# Tuning a minibinder against a 4Fe-4S dicluster protein

The target was a 4Fe-4S dicluster domain-containing protein from Chloroflexota. Its binding site combined helical segments with cysteine-bearing loops, presenting nonpolar side chains alongside exposed backbone.

Target sequence: MARYALVIDTTKCVGCGACKKACQIRNDLPEGSSYIHFVTQGDPAQPTFLPVQCQHCANPPCASVCPARATHHSDEGVVLVKEKKCVGCKYCQVACPYQARIFDEERGVADKCWLCLDDVRAGKNPACVNACVMGARIFGRRDDPGSEVARLIASGRAQPLHPEFGTEPGVLYYIL

Starting sequence of the 69-residue minibinder: SPYMEIRRFIERIARKIVRTFRERGLSDEETREKLAKSLARLIAARKMMGKVTSEDQIELLKLVHRILQ

Predicted structure:
Amino acid sequence: MARYALVIDTTKCVGCGACKKACQIRNDLPEGSSYIHFVTQGDPAQPTFLPVQCQHCANPPCASVCPARATHHSDEGVVLVKEKKCVGCKYCQVACPYQARIFDEERGVADKCWLCLDDVRAGKNPACVNACVMGARIFGRRDDPGSEVARLIASGRAQPLHPEFGTEPGVLYYIL
Amino acid sequence: SPYMEIRRFIERIARKIVRTFRERGLSDEETREKLAKSLARLIAARKMMGKVTSEDQIELLKLVHRILQ
Repeated sequence: MARYALVIDTTKCVGCGACKKACQIRNDLPEGSSYIHFVTQGDPAQPTFLPVQCQHCANPPCASVCPARATHHSDEGVVLVKEKKCVGCKYCQVACPYQARIFDEERGVADKCWLCLDDVRAGKNPACVNACVMGARIFGRRDDPGSEVARLIASGRAQPLHPEFGTEPGVLYYIL
Repeated sequence: SPYMEIRRFIERIARKIVRTFRERGLSDEETREKLAKSLARLIAARKMMGKVTSEDQIELLKLVHRILQ
């Protein structure tokens, strides 16, 4: 996702699941399937919510392990799956440290967030961004110094999950 | 344990993939070598996540070699 970043402001997220639901609707996901899951952190009485989806890593383990080269980067650096090439081995699911992969049992192929790339190429936001009423999902061009995501990254307060893994995520979490 | 999870996964899926090769006419030694490489990368990814030790990695690579013979 090297051209883009998604910054999730954890100080604004209330864990409502609107992003998850909008993603399910946009992608016509079967009941019980989701590209987005929530991790809670901190005080159980007042938790911090971390919505987690494919991080669109610049150094993706899921692509590295794929024996069919079905998992790859788009021109924009978005991590995608070529379903016609997928052999259904689930290596990508096992290799993802963010547990962001699901499996389409009906089609026998790997599945995941694809950043709504058709909408993004048309100048629109991903469905999960549009659904967030708290303004906790900031999406844009990280290669544009004037963009809000570029400013948040430059502040040093938007950080990847598990930077020690060397995956170089395109999804970043803003904390105080 | 995380070691036993990845070991069972490798045993299960590697056998399925080898059988799928035969069924799809994938008899190329190059394809077998690509699968060995992909499984080695999977083990390395698990080690990177702290789920597998260096010693575990050696044992899992021996398993991969045995399965893909």

Every structure and every effect on binding described here came from calculation, not experiment. Each round made one substitution in the incumbent, the best binder so far, and compared the two.

## Helix 2 at target Tyr91 and Val94

Round 1 changed binder Leu39 to Ile, and the prediction was essentially unchanged. Both isomers rested against target Tyr91. Binder Ser38 gained a hydrogen bond to the backbone of target Val65 while binder Leu42 lost touch with that valine, shifts that may have offset each other. Leu39 stayed.

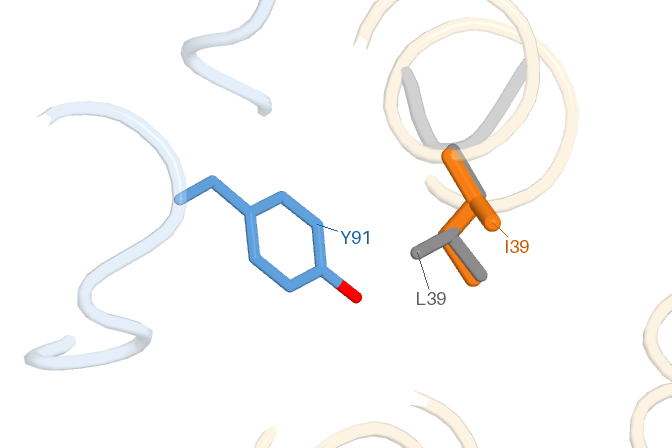
Leu39 to Ile beside target Tyr91, with the old side chain gray, the new one orange and the target blue. Dashes in these pictures mark polar contacts in a single prediction; the text goes by what most predictions agree on, which may be fewer bonds.

In round 2, Arg46 to His was predicted to bind more weakly. Arginine had lain against target Val94 and hydrogen-bonded to its backbone, which the shorter histidine probably could not reach. The variant could not be placed reliably, so its contacts were unknown.

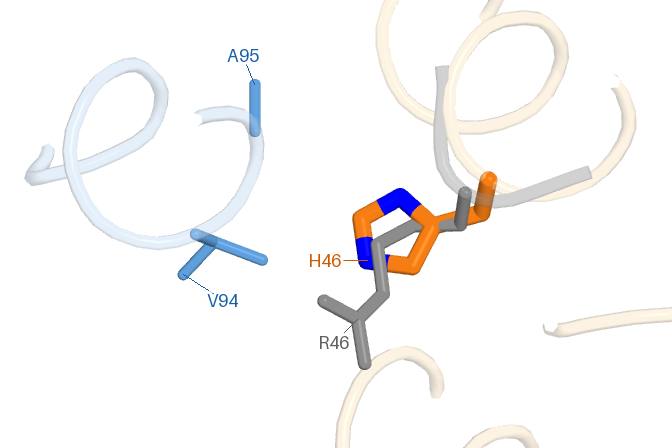
Arg46 to His, with target Val94 and Ala95.

## Helix 1 along the target's Val87 loop

Round 3, Arg24 to Leu, underperformed in silico. Arginine had only grazed target Val87, and the leucine variant yielded no dependable binding geometry. That faint contact alone did not explain the loss.

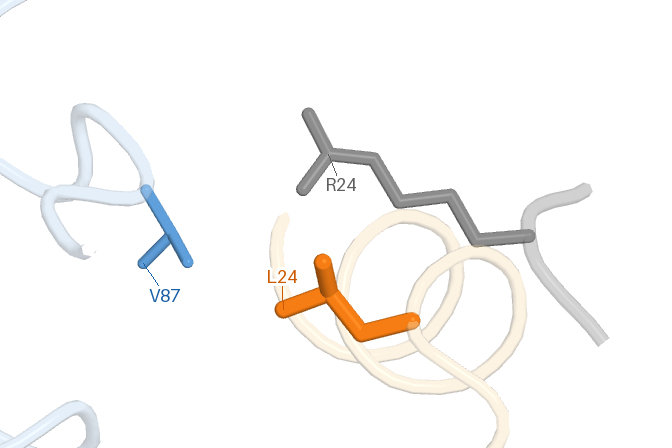
Arg24 to Leu near target Val87, with the variant laid onto the earlier design's pose.

Lys16 to Glu, in round 4, was disfavored by the calculation. Lysine had just brushed target Gly88, and the variant's placement was uncertain. Reversing the charge may have mattered, but no contact showed how.

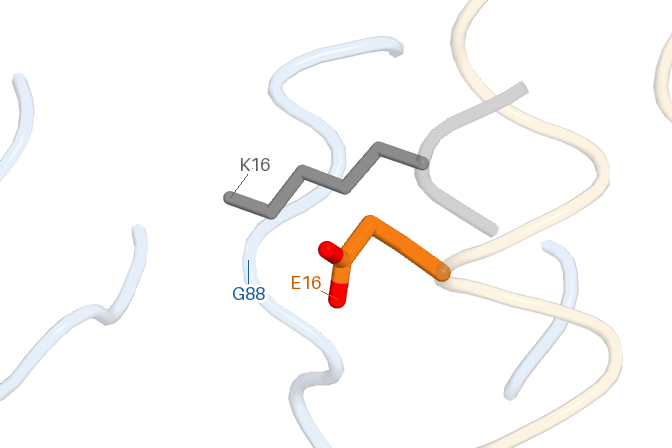
Lys16 to Glu beside target Gly88.

Round 5 changed Ile17 to Thr and came out far ahead in the prediction. Isoleucine had pressed against target Val87 and Cys89, whereas threonine only skimmed them and Tyr91. Binder Ser38 also gained a hydrogen bond to the backbone of target Val65, though that bond had brought no net benefit in round 1. The smaller, more polar residue perhaps let the binder settle better against the loop. This variant became the incumbent.

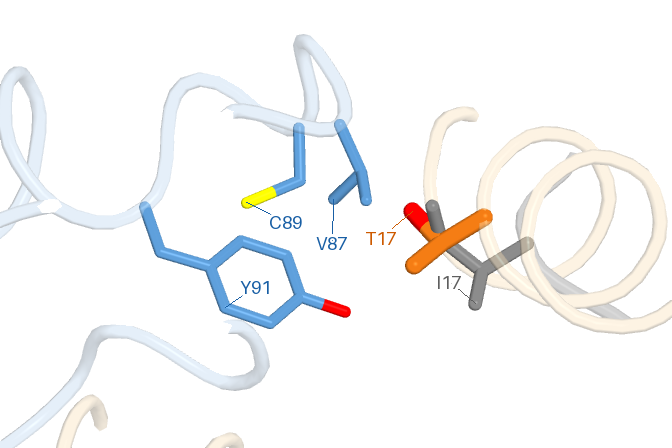
Ile17 to Thr, with target Val87, Cys89 and Tyr91.

## The far end of helix 2 and the binder's loop

In round 6, Met49 to Ser was predicted to destabilize the complex. Methionine had spanned target Ala95, Pro97 and Phe165, while serine reached only Phe165. A long nonpolar side chain apparently covered this patch better, and Met49 was retained.

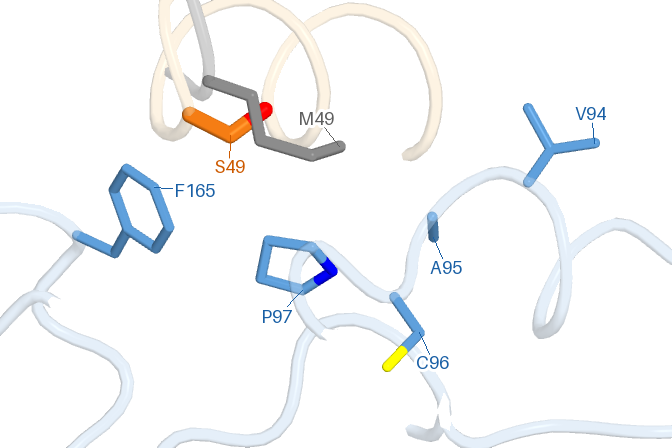
Met49 to Ser among target residues including Ala95, Pro97 and Phe165.

Round 7, Leu26 to Tyr, outperformed the incumbent in silico and was carried forward. Neither residue at this loop position made lasting contact with the target, but binder Arg24 now leaned on target Val87. The benefit was probably indirect, perhaps through the positioning of helix 1.

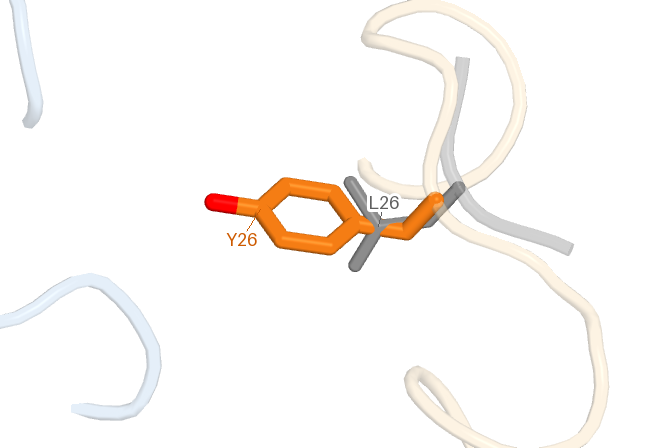
Leu26 to Tyr, with no target residue close enough to draw.

## Around target Val87 and Cys89

Round 8 changed Thr17 back to Ile and was predicted to bind far more weakly. Threonine had been resting on target Cys89, and isoleucine added Val87. However, binder Arg24 lost its contact with that valine, and binder Met49 lost target Phe165. Extra bulk here seemed to compromise the fit elsewhere, so Thr17 stayed.

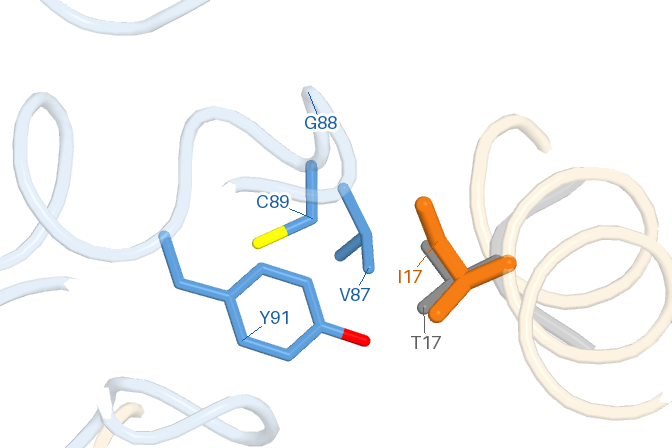
Thr17 to Ile, with target Val87, Gly88, Cys89 and Tyr91.

Arg24 to Lys came out behind in the prediction in round 9. In this incumbent, arginine touched target Val87 and hydrogen-bonded to the backbone of target Lys85 and Cys86. Lysine kept the charge and the valine contact but neither bond. Together with the leucine result, this suggested that arginine's guanidinium group, with its several hydrogen-bond donors, mattered beyond its charge.

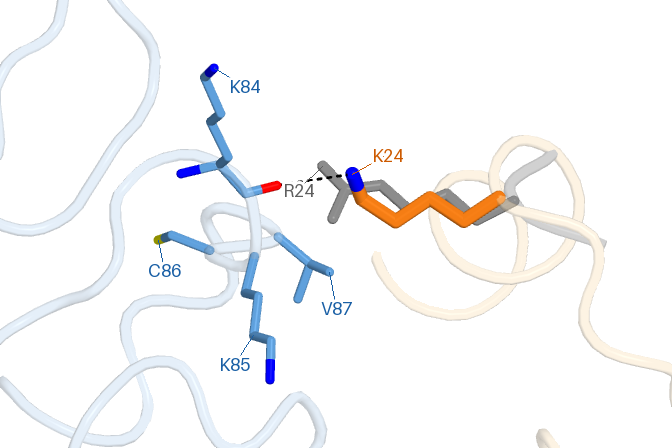
Arg24 to Lys beside target Lys84, Lys85, Cys86 and Val87.

## The surface surrounding target Tyr91

Round 10, Ser38 to Lys, was strongly disfavored by the calculation. Serine had nestled against target Pro67 and Tyr91 while hydrogen-bonding to the backbone of target Val65. No trustworthy arrangement emerged for the variant, plausibly because a long, charged side chain did not fit there.

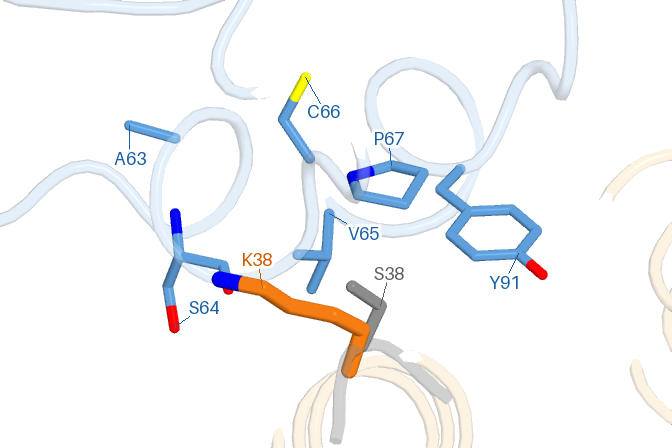
Ser38 to Lys among target residues including Val65, Pro67 and Tyr91.

In round 11, Phe9 to Gln was predicted to destabilize the complex greatly. The ring had covered target Lys90, Tyr91 and Val94, of which glutamine kept only Val94. Binder Phe21 and Met49 also lost target Ala68 and Phe165, respectively. A polar amide was likely a poor replacement for the broad aromatic surface.

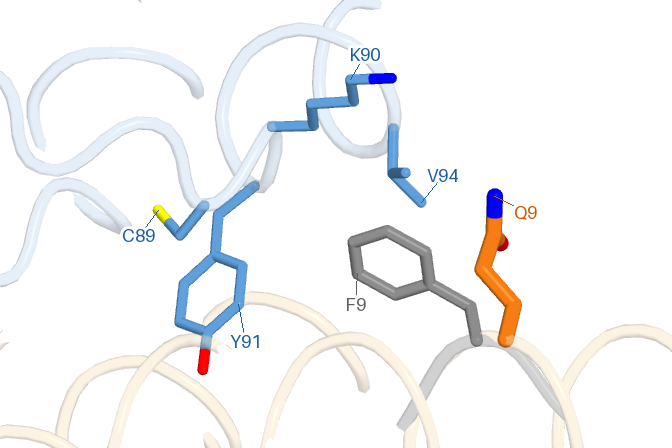
Phe9 to Gln, with target Cys89, Lys90, Tyr91 and Val94.

Round 12 changed Ile13 to Glu, which was predicted to bind more tightly and became the incumbent. Isoleucine had sat against target Cys89 and Tyr91, whereas glutamate scarcely reached them, so the contacts did not explain the gain. Attraction to target Lys90 was conceivable, but no salt bridge was seen.

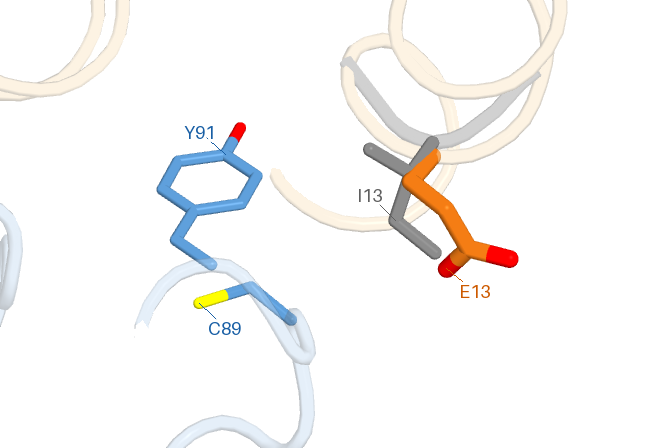
Ile13 to Glu beside target Cys89 and Tyr91.

Glu13 to Val underperformed in silico in round 13. Both residues made only glancing contact with target Cys89 and Tyr91. Since isoleucine had also trailed glutamate, the position appeared to prefer a polar or acidic group to a branched hydrocarbon.

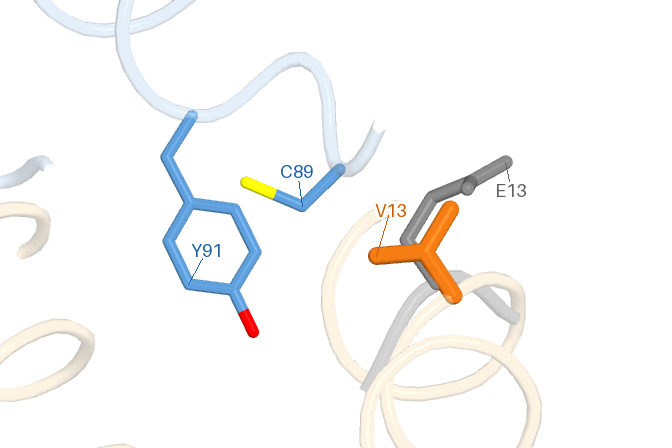
Glu13 to Val beside target Cys89 and Tyr91.

## Helix 2 beside target Pro67

Round 14, Ser38 to Trp, came out far behind in the prediction. Tryptophan lay across target Val65, Cys66 and Pro67 but lacked serine's hydrogen bond and its contact with target Tyr91. Binder Leu35 shifted from target Pro67 to Tyr91, and binder Thr17 lost target Cys89. As with lysine, the likely problem was bulk in a confined space.

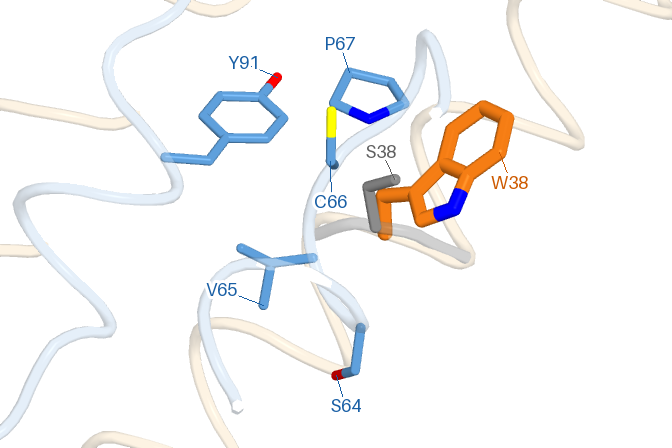
Ser38 to Trp, with target Ser64, Val65, Cys66, Pro67 and Tyr91.

In round 15, Lys34 to Arg left predicted binding about the same. Lysine had grazed target Pro67, while arginine hydrogen-bonded to its backbone but also approached target Arg69. Repulsion between the positive charges may have cancelled the bond's benefit, and the substitution was not kept.

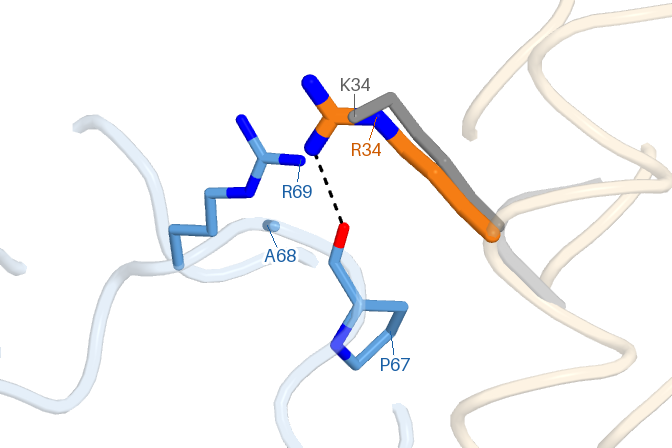
Lys34 to Arg near target Pro67, Ala68 and Arg69.

Lys34 to Gln, in round 16, drew level in the calculation and left the incumbent in place. Glutamine brushed target Pro67 as lysine had. Binder Ser38 added contact with target Val65, while binder Met48 lost target Pro97. The charge at position 34 seemed dispensable.

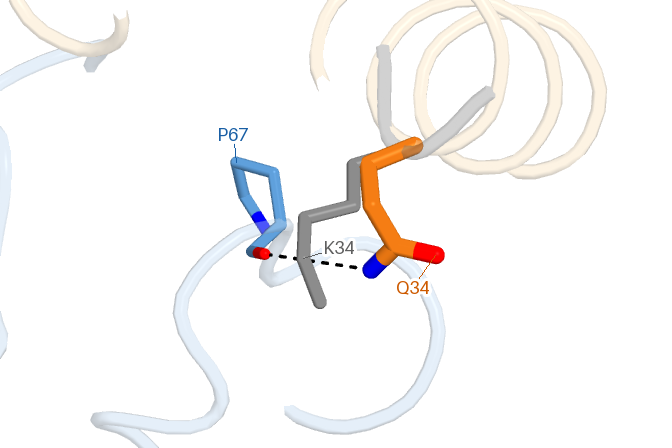
Lys34 to Gln beside target Pro67.

## The target-facing side of helix 1

Round 17 changed Glu13 to Asp with no appreciable predicted effect, so Glu13 stayed. The shorter acid kept a faint contact with target Cys89 and lost the one with Tyr91. This fitted the idea that charge or polarity counted for more than reach here.

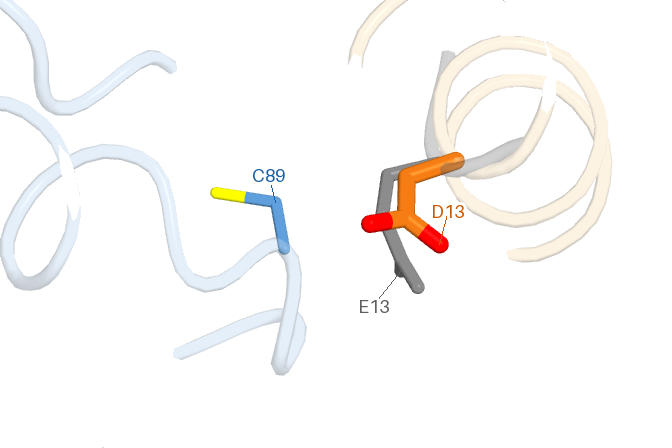
Glu13 to Asp beside target Cys89.

In round 18, Phe21 to Tyr was disfavored by the calculation. Both rings rested on target Pro67 and Val87, and tyrosine added a hydrogen bond to the proline's backbone, but binder Met48 lost target Pro97. Accommodating the hydroxyl, or stripping water from it, may have cost more than the bond returned.

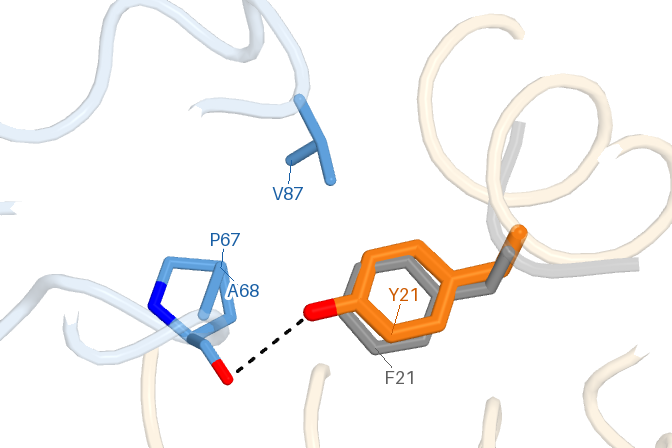
Phe21 to Tyr, with target Pro67, Ala68 and Val87.

## The interface as a whole

The best design was the round 12 incumbent, combining Ile17 to Thr, Leu26 to Tyr and Ile13 to Glu. It was predicted to bind far more tightly than the start, with a confidently modelled interface.

Its sequence: SPYMEIRRFIEREARKTVRTFRERGYSDEETREKLAKSLARLIAARKMMGKVTSEDQIELLKLVHRILQ

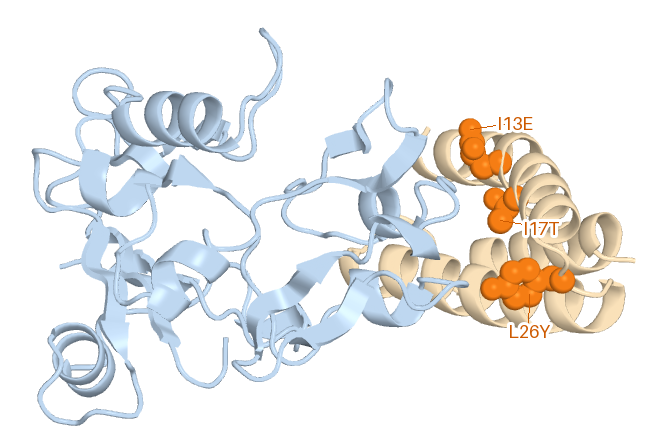
The whole complex, with the target pale blue, the binder pale orange and side chains that differ from the start as orange spheres.

The predictions favored nonpolar cover for the target's hydrophobic patches: an aromatic ring at binder position 9 against target Tyr91 and Val94, phenylalanine at 21 across target Pro67 and Val87, and a long side chain at 49 reaching target Pro97. Binder Leu35, Leu39, Leu42, Ala45 and Met48 extended this surface, although only Leu39 among them was varied.

They also favored hydrogen bonds to the target's backbone from arginines at binder positions 24 and 46 and from a small serine at 38. The untested Arg41 made a similar bond. Near target Cys89, threonine at binder position 17 and an acid at 13 were preferred to isoleucine. Tyrosine at 26 helped without steady contact, and position 34 tolerated lysine, arginine or glutamine.

The calculations argued against bulk at 38, shorter replacements at 24, 46 and 49, glutamine at 9 and glutamate at 16. Nor did they reward every added contact, since local gains at 17 and 21 came with losses elsewhere and weaker predicted binding.